The target is the RteC protein from Bacteroides.

Target sequence: MGEEINRLLSQIDLEIDEIDLYGYDIIPISLSMVHRLQDILTNLRNQLQTYVFSSKEEEISFFKKLRFSFNRLIDKA

Starting nanobody, numbered sequentially along the chain: DVQLVESGGGLVQAGGSLGLSCAASGTDIEYRRMGWYRQAPGKQREMVATSLSEDRTYYADSAKGRFTISRDNAKNTVYLQMNSLKPEDTAVYYCNYRPPYYDGDPYDYWGQGTQVTVSS

Here is the predicted structure of the unmutated complex.
């Protein structure tokens, strides 16, 4: 999988980890976190416009990973 | 296969300083949660400092103002600079790594620990 795409997935995971660190109060999502997530998603969209998956399996794996990360983020919020 | 190797522990007098290192292998630490935890005899392991990135760092109240976590991504190494050490800082210090969530349910990796002893 493309290294830039993996880096963007990792950045989503860092936001989940920040919630775990302060986790657990009434307001788990901050404005700065929303802005970082917006930037990550914008960069991901831009990468995907030019990225060619090498196989159907890679494409399925990528979207499965993206879904895992967002489901984990939702569960934390 | 992720491995974490701590070094830099030892005996130091109260008020002194010590620098810990954790060399990681089997993964790239860039954009990964790395941290330092400690465990004194008879106590639960507790977080001391966590780095999410070079500029996103978090500290336990007991460490704020005295300890600094940093990283060198090129050397794949995370550091803990400990200043103004107190006898209550005596513990085994562990390096911690959290794998990416998108690879499934991650288990954290831990080093073997390095002993820090602060004499009064």
């Amino acid at each position: 999988m493309g290294e830039e795409i993996n880096r963007l997935l990792s950045q989503i995971d860092l936001e989940i980890d920040e919630i775990d660190l302060y986790g657990y109060d009434i307001i788990p999502i901050s404005l700065s976190m929303v802005h970082r997530l917006q930037d990550i998603l914008t960069n991901l969209r831009n990468q995907l416009q030019t990225y060619v998956f090498s196989s159907k399996e890679e494409e399925i794996s990528f979207f499965k990973k993206l879904r895992f990360s967002f489901n984990r983020l939702i569960d934390k919020a | 296969d992720v491995q974490l190797v701590e070094s830099g522990g030892g005996l130091v007098q109260a008020g002194g300083s010590l620098g810990l290192s954790c060399a990681a292998s089997g993964t790239d630490i860039e954009y990964r949660r790395m941290g330092w935890y400690r465990q004194a005899p008879g106590k639960q392991r507790e977080m001391v400092a966590t780095s999410l990135s070079e500029d996103r760092t978090y500290y336990a109240d007991s460490a704020k103002g005295r300890f600094t976590i940093s990283r060198d991504n090129a050397k794949n190494t995370v550091y803990l600079q400990m200043n103004s050490l107190k006898p209550e800082d005596t513990a085994v210090y562990y390096c911690n790594y959290r794998p990416p969530y998108y690879d499934g349910d991650p288990y954290d990796y831990w080093g073997q620990g390095t002993q820090v002893t602060v004499s009064s």

Every structure and outcome here is a computed prediction, and none comes from a binding measurement.

The starting design is our first reference. In the binder's CDR2 loop, Y58 hydrogen-bonds to target E18 and rests against target L21 and Y22. Would the swap Y58W improve predicted binding?

Result: No, it is a lateral change, and we keep Y58. The variant cannot be placed reliably on the target, so we cannot say whether the larger ring makes similar contacts.

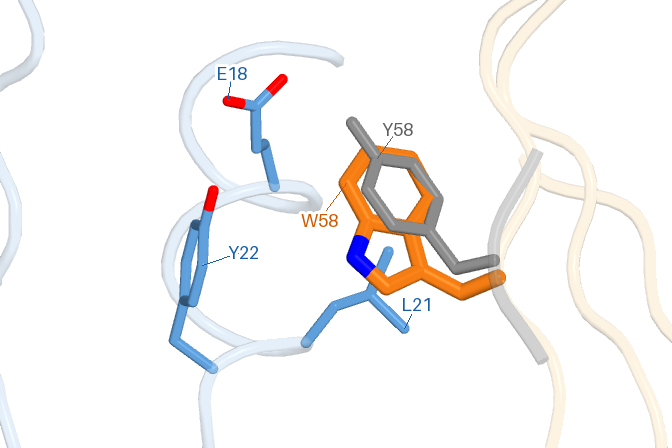
Y58W beside target E18, L21 and Y22, with the old side chain gray, the new one orange and target residues blue. Each close-up shows one of several predicted models, with close polar atoms joined by dashes; a bond that most other predictions lack is treated as absent in the text.

Binder T50, also in CDR2, sits against target L21. Does T50R compromise predicted binding?

Result: Yes, it does, and T50 stays. The new contacts are uncertain, but a long, charged arginine plausibly fits poorly where a small threonine meets a hydrophobic leucine.

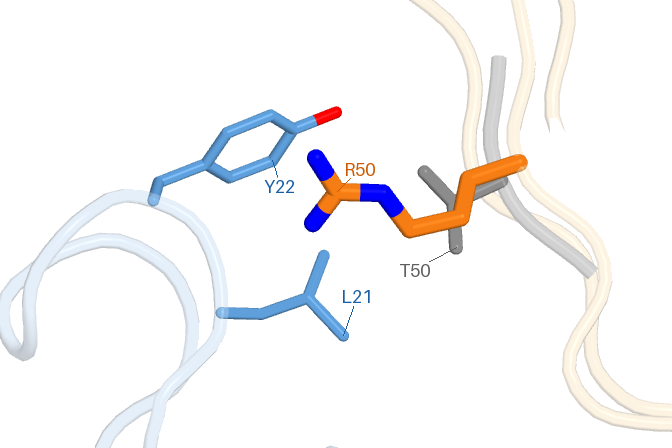
T50R with target L21 and Y22.

In CDR3, binder R98 forms salt bridges with target D17 and D20. What verdict would you give R98N?

Result: Neutral; predicted binding is flat, and the reference stands. N98 makes no lasting contact, and binder T50 loses touch with target L21. The contacts do not explain why this costs so little, though exposed salt bridges often add little stability.

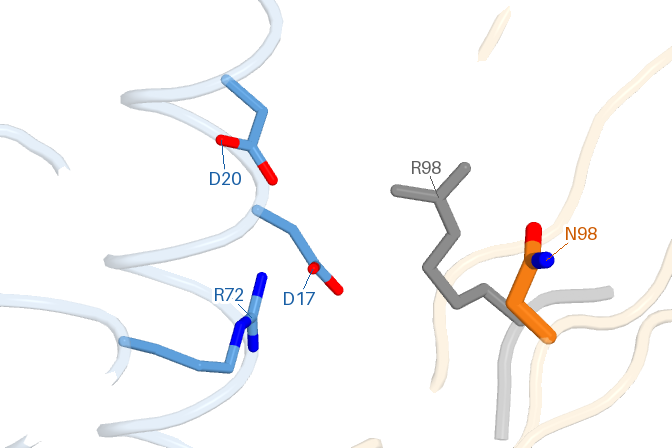
R98N with target D17, D20 and R72.

This step pairs R33H in CDR1 with L52Y in CDR2. Binder R33 lies against target D17, while binder L52 nestles among target L14, E18 and L21. If we need a binder at least as good as the reference, does this variant clear the bar?

Result: No, it is predicted to fall short, and we keep neither swap. No dependable arrangement emerges. Histidine may lack the reach, or tyrosine may crowd the target's leucines, but we cannot separate the effects.

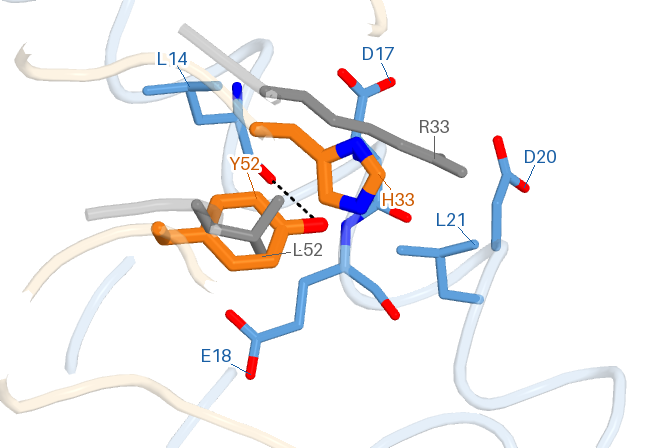
R33H and L52Y with target L14, D17, E18, D20 and L21.

Binder R32 hydrogen-bonds to target S10, and its neighbor R33 touches target D17. Will the target be bound less tightly after R32L and R33G together?

Result: Yes, less tightly in the prediction, so both arginines stay. The geometry is unresolved. Removing positive charges that face an acidic helix could be the cause, as could the flexibility that glycine brings to the loop.

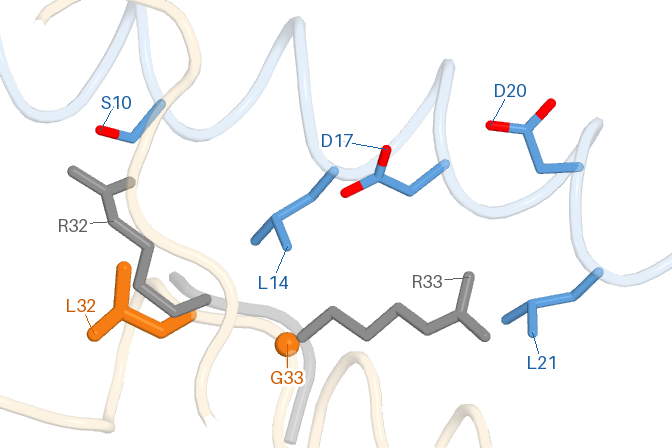
R32L and R33G with target S10, L14, D17, D20 and L21.

Return to binder Y58, whose side chain reaches target E18, L21 and Y22. Would Y58T bind better or worse than the reference?

Result: Worse, by prediction, and we discard it. Its placement is unreliable, but threonine, although it keeps a hydroxyl, is probably too short to cover the same patch. The earlier tolerance of tryptophan fits a need for reach.

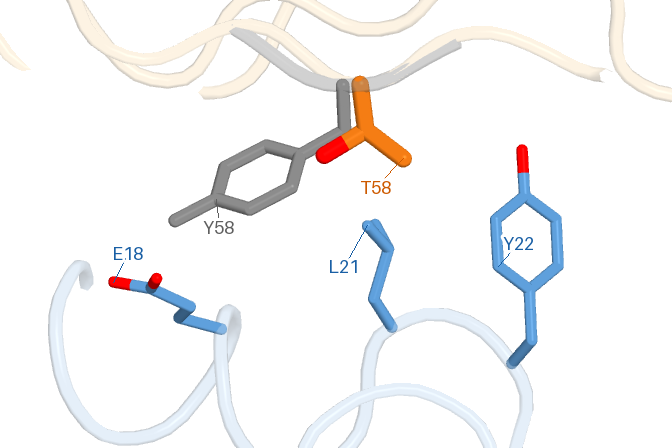
Y58T with target E18, L21 and Y22.

Now take P99E with Y101R in CDR3. Binder P99 has no persistent target contact, while Y101 leans on target D13 and R72 and makes a backbone hydrogen bond to D13. Would trading the reference for this variant improve our binder?

Result: Yes, a large predicted improvement, and it becomes the reference. Yet E99 has no stable partner on the target, and R101 only grazes target F68. The new contacts appear next door: binder P100 settles on target D13, and binder Y102 gains a hydrogen bond to D13 and contact with target F68. Binder R98 loses its salt bridge to target D17. The loop seems to reseat itself, though neither swap alone can be credited.

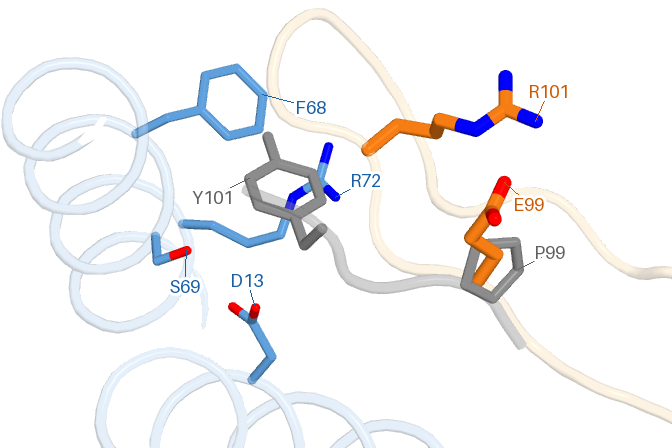
P99E and Y101R with target D13, F68, S69 and R72.

In this reference, binder R101 makes only glancing contact with target F68. Does R101T compromise predicted binding?

Result: Yes, it does, so we keep R101. T101 brushes target F68 and R72, and binder D105 loses a salt bridge to R72. Arginine may therefore matter indirectly, by helping the loop present other residues.

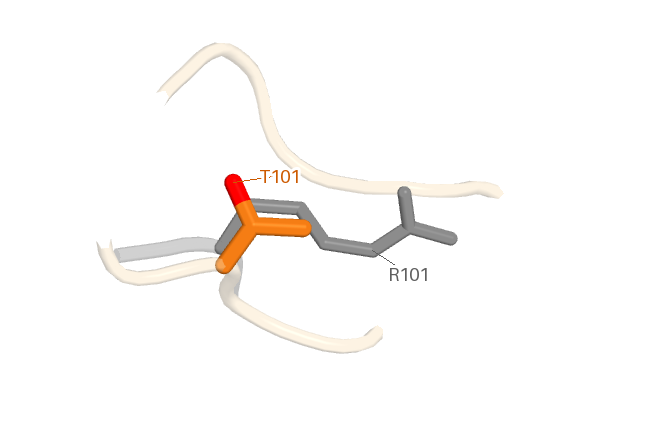
R101T, with no target residue near enough to be drawn.

Binder R33 now lies against both D17 and L21 of the target. What is your verdict on R33K?

Result: Unfavorable; predicted binding drops sharply, and R33 stays. K33 still touches target D17 but no longer L21. Elsewhere, binder Y31 leaves target L14, binder Y102 leaves target L9, and binder G104 loses a backbone hydrogen bond to target R72. Since the charge is unchanged, arginine's longer reach and flat guanidinium group probably matter.

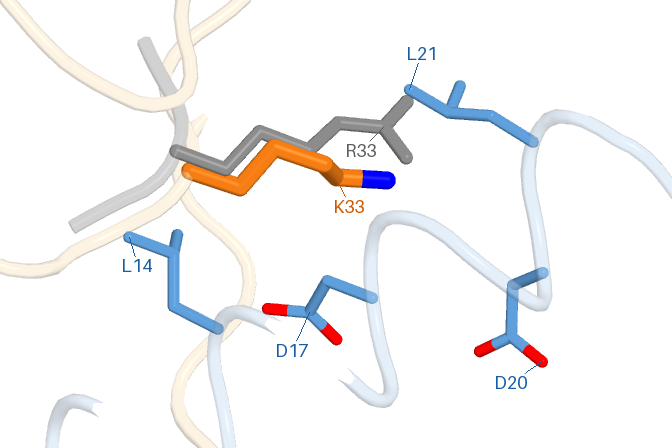
R33K with target L14, D17, D20 and L21.

Binder Y58 currently hydrogen-bonds to target E18 and rests on E18 and L21. Is the Y58K variant at least as good as the reference?

Result: Yes, it is predicted to surpass it, and we carry K58 forward in the new reference. Lysine hydrogen-bonds to the backbone of target L21 and lies along L21 and Y22. Binder Y31 trades target L14 for S10, and binder L52 adds target D17. Lysine likely supplies the reach that threonine lacks, with a positive tip suited to this acidic neighborhood.

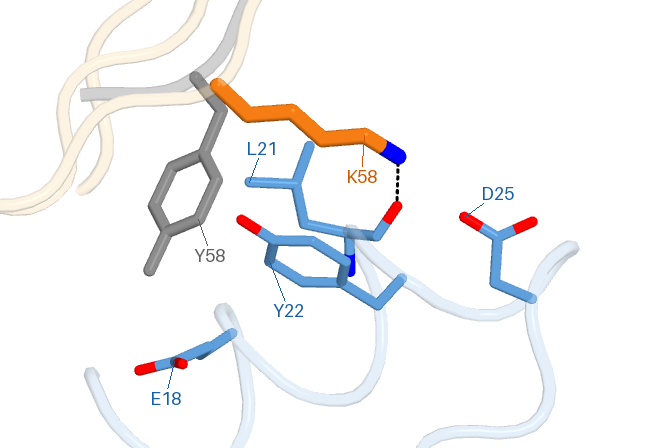
Y58K with target E18, L21, Y22 and D25.

Binder Y102 sits among target L9, D13, K65 and F68 and hydrogen-bonds to D13. Will the target be held less tightly after Y102I?

Result: Yes, far less tightly as modelled, and Y102 stays. There is no trustworthy structure to inspect. Isoleucine has neither the broad ring nor the hydroxyl, so it probably gives up both packing and the hydrogen bond.

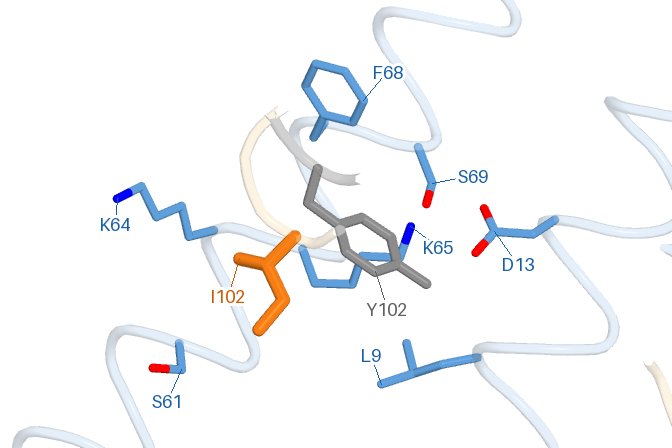
Y102I amid target residues including L9, D13, K65 and F68.

Binder R56 forms salt bridges with target E15 and E18 while lying against the like-charged target R36. Binder D103 just skims target F68. Would R56K with D103I bind better or worse than the reference?

Result: Much worse in the prediction, and both are dropped. The variant's placement is doubtful. Lysine may span the glutamates less well than arginine, or isoleucine may disturb CDR3; this step cannot tell us which.

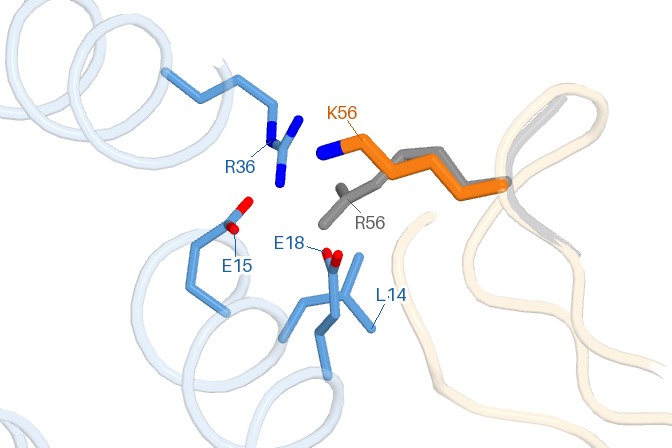
R56K, with the variant laid onto the earlier design's pose, beside target L14, E15, E18 and R36.

Consider K58Y with P106A. Binder K58 touches target L21 and Y22 and hydrogen-bonds to the L21 backbone, while binder P106 lightly brushes target D17 and R72. Would adopting this pair improve predicted binding?

Result: No, it is a large setback, and the reference holds. Y58 regains its hydrogen bond to target E18 and rests on E18, L21 and Y22, while A106 makes no consistent contact. Target D17 loses a hydrogen bond from binder R33 to its backbone, and its contact with binder R98. Lysine has already beaten tyrosine at position 58, but the size of this drop suggests that losing proline's rigidity also hurts.

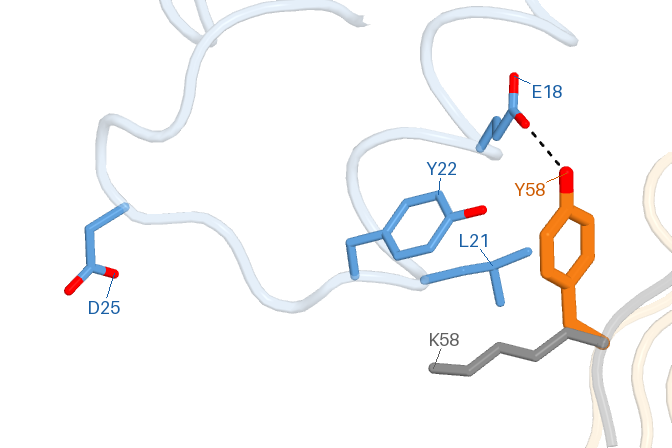
K58Y with target E18, L21, Y22 and D25.

Binder R32 hydrogen-bonds to target S10, and binder Y102 to target D13 while also touching L9, K65 and F68. Do R32L and Y102F together compromise predicted binding?

Result: Yes, severely, and we keep neither. The new contacts cannot be read with confidence. Each swap removes a hydrogen-bonding group, which is a plausible cause, but neither is tested alone.

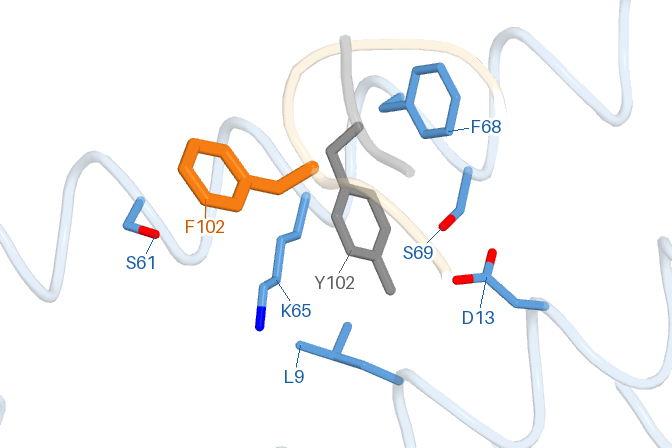
Y102F amid target residues including L9, D13, K65 and F68.

Binder K58 engages target L21 and Y22, including the L21 backbone, and binder G104 is in faint contact with target F68 and R72. How would you judge K58F with G104Y?

Result: Unfavorable; predicted binding goes down, and the reference is unchanged. F58 rests on target E18 and L21 without the hydrogen bond, and Y104 only grazes target F68. Binder Y31 loses target S10, and binder L52 loses target D17. The missing amine may be responsible, or CDR3 may need glycine's flexibility.

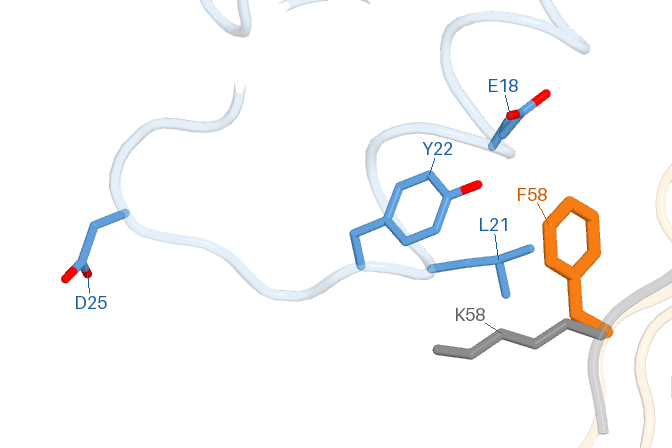
K58F with target E18, L21, Y22 and D25.

Binder R33 hydrogen-bonds to the backbone of target D17 and lies across D17 and L21. Does R33H on its own at least match the reference?

Result: No, it is predicted to fall far short, and R33 stays. No reliable geometry emerges, but histidine is shorter and mostly uncharged, so it probably cannot reproduce those contacts. That agrees with the outcome for lysine.

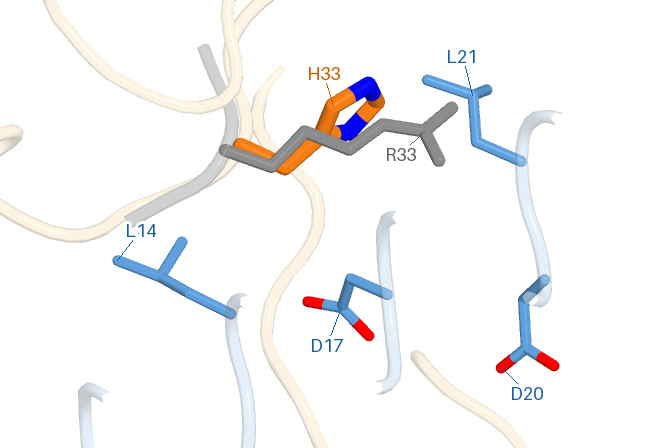
R33H with target L14, D17, D20 and L21.

The best design overall carries Y58K, P99E and Y101R. It is predicted to bind far better than the start, with moderate confidence in its modelled interface.

Final sequence: DVQLVESGGGLVQAGGSLGLSCAASGTDIEYRRMGWYRQAPGKQREMVATSLSEDRTKYADSAKGRFTISRDNAKNTVYLQMNSLKPEDTAVYYCNYREPRYDGDPYDYWGQGTQVTVSS

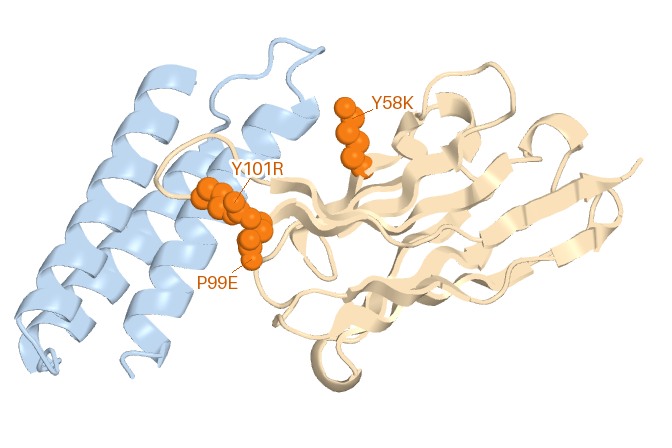
The whole final complex, with the target pale blue, the binder pale orange and side chains that differ from the start as orange spheres.

So what does this target want from a binder? The predictions favor long, positive side chains and hydrophobic packing along its acidic, leucine-studded helix from R7 to Y22. In the binder's CDR1, they favor arginine at 33 against target D17 and L21, alongside Y31 and R32 near target S10. In CDR2, they favor lysine at 58 to reach the backbone of target L21, and compact threonine over arginine at 50. Binder L52 covers target L14 and L21, and binder R56 pairs with target E15 and E18, though neither is tested alone.

In CDR3, the predictions favor E99 with R101, apparently to seat binder P100 and Y102 on target D13, and tyrosine at 102 to span target L9, K65 and F68. Binder R98 looks replaceable, at least in the starting design.

They argue against lysine or histidine at 33, threonine at 58 or 101, and isoleucine at 102. They also suggest caution with binder D103, G104 and P106, each changed only within a losing pair: a residue that hardly meets the target may still shape the loop that does.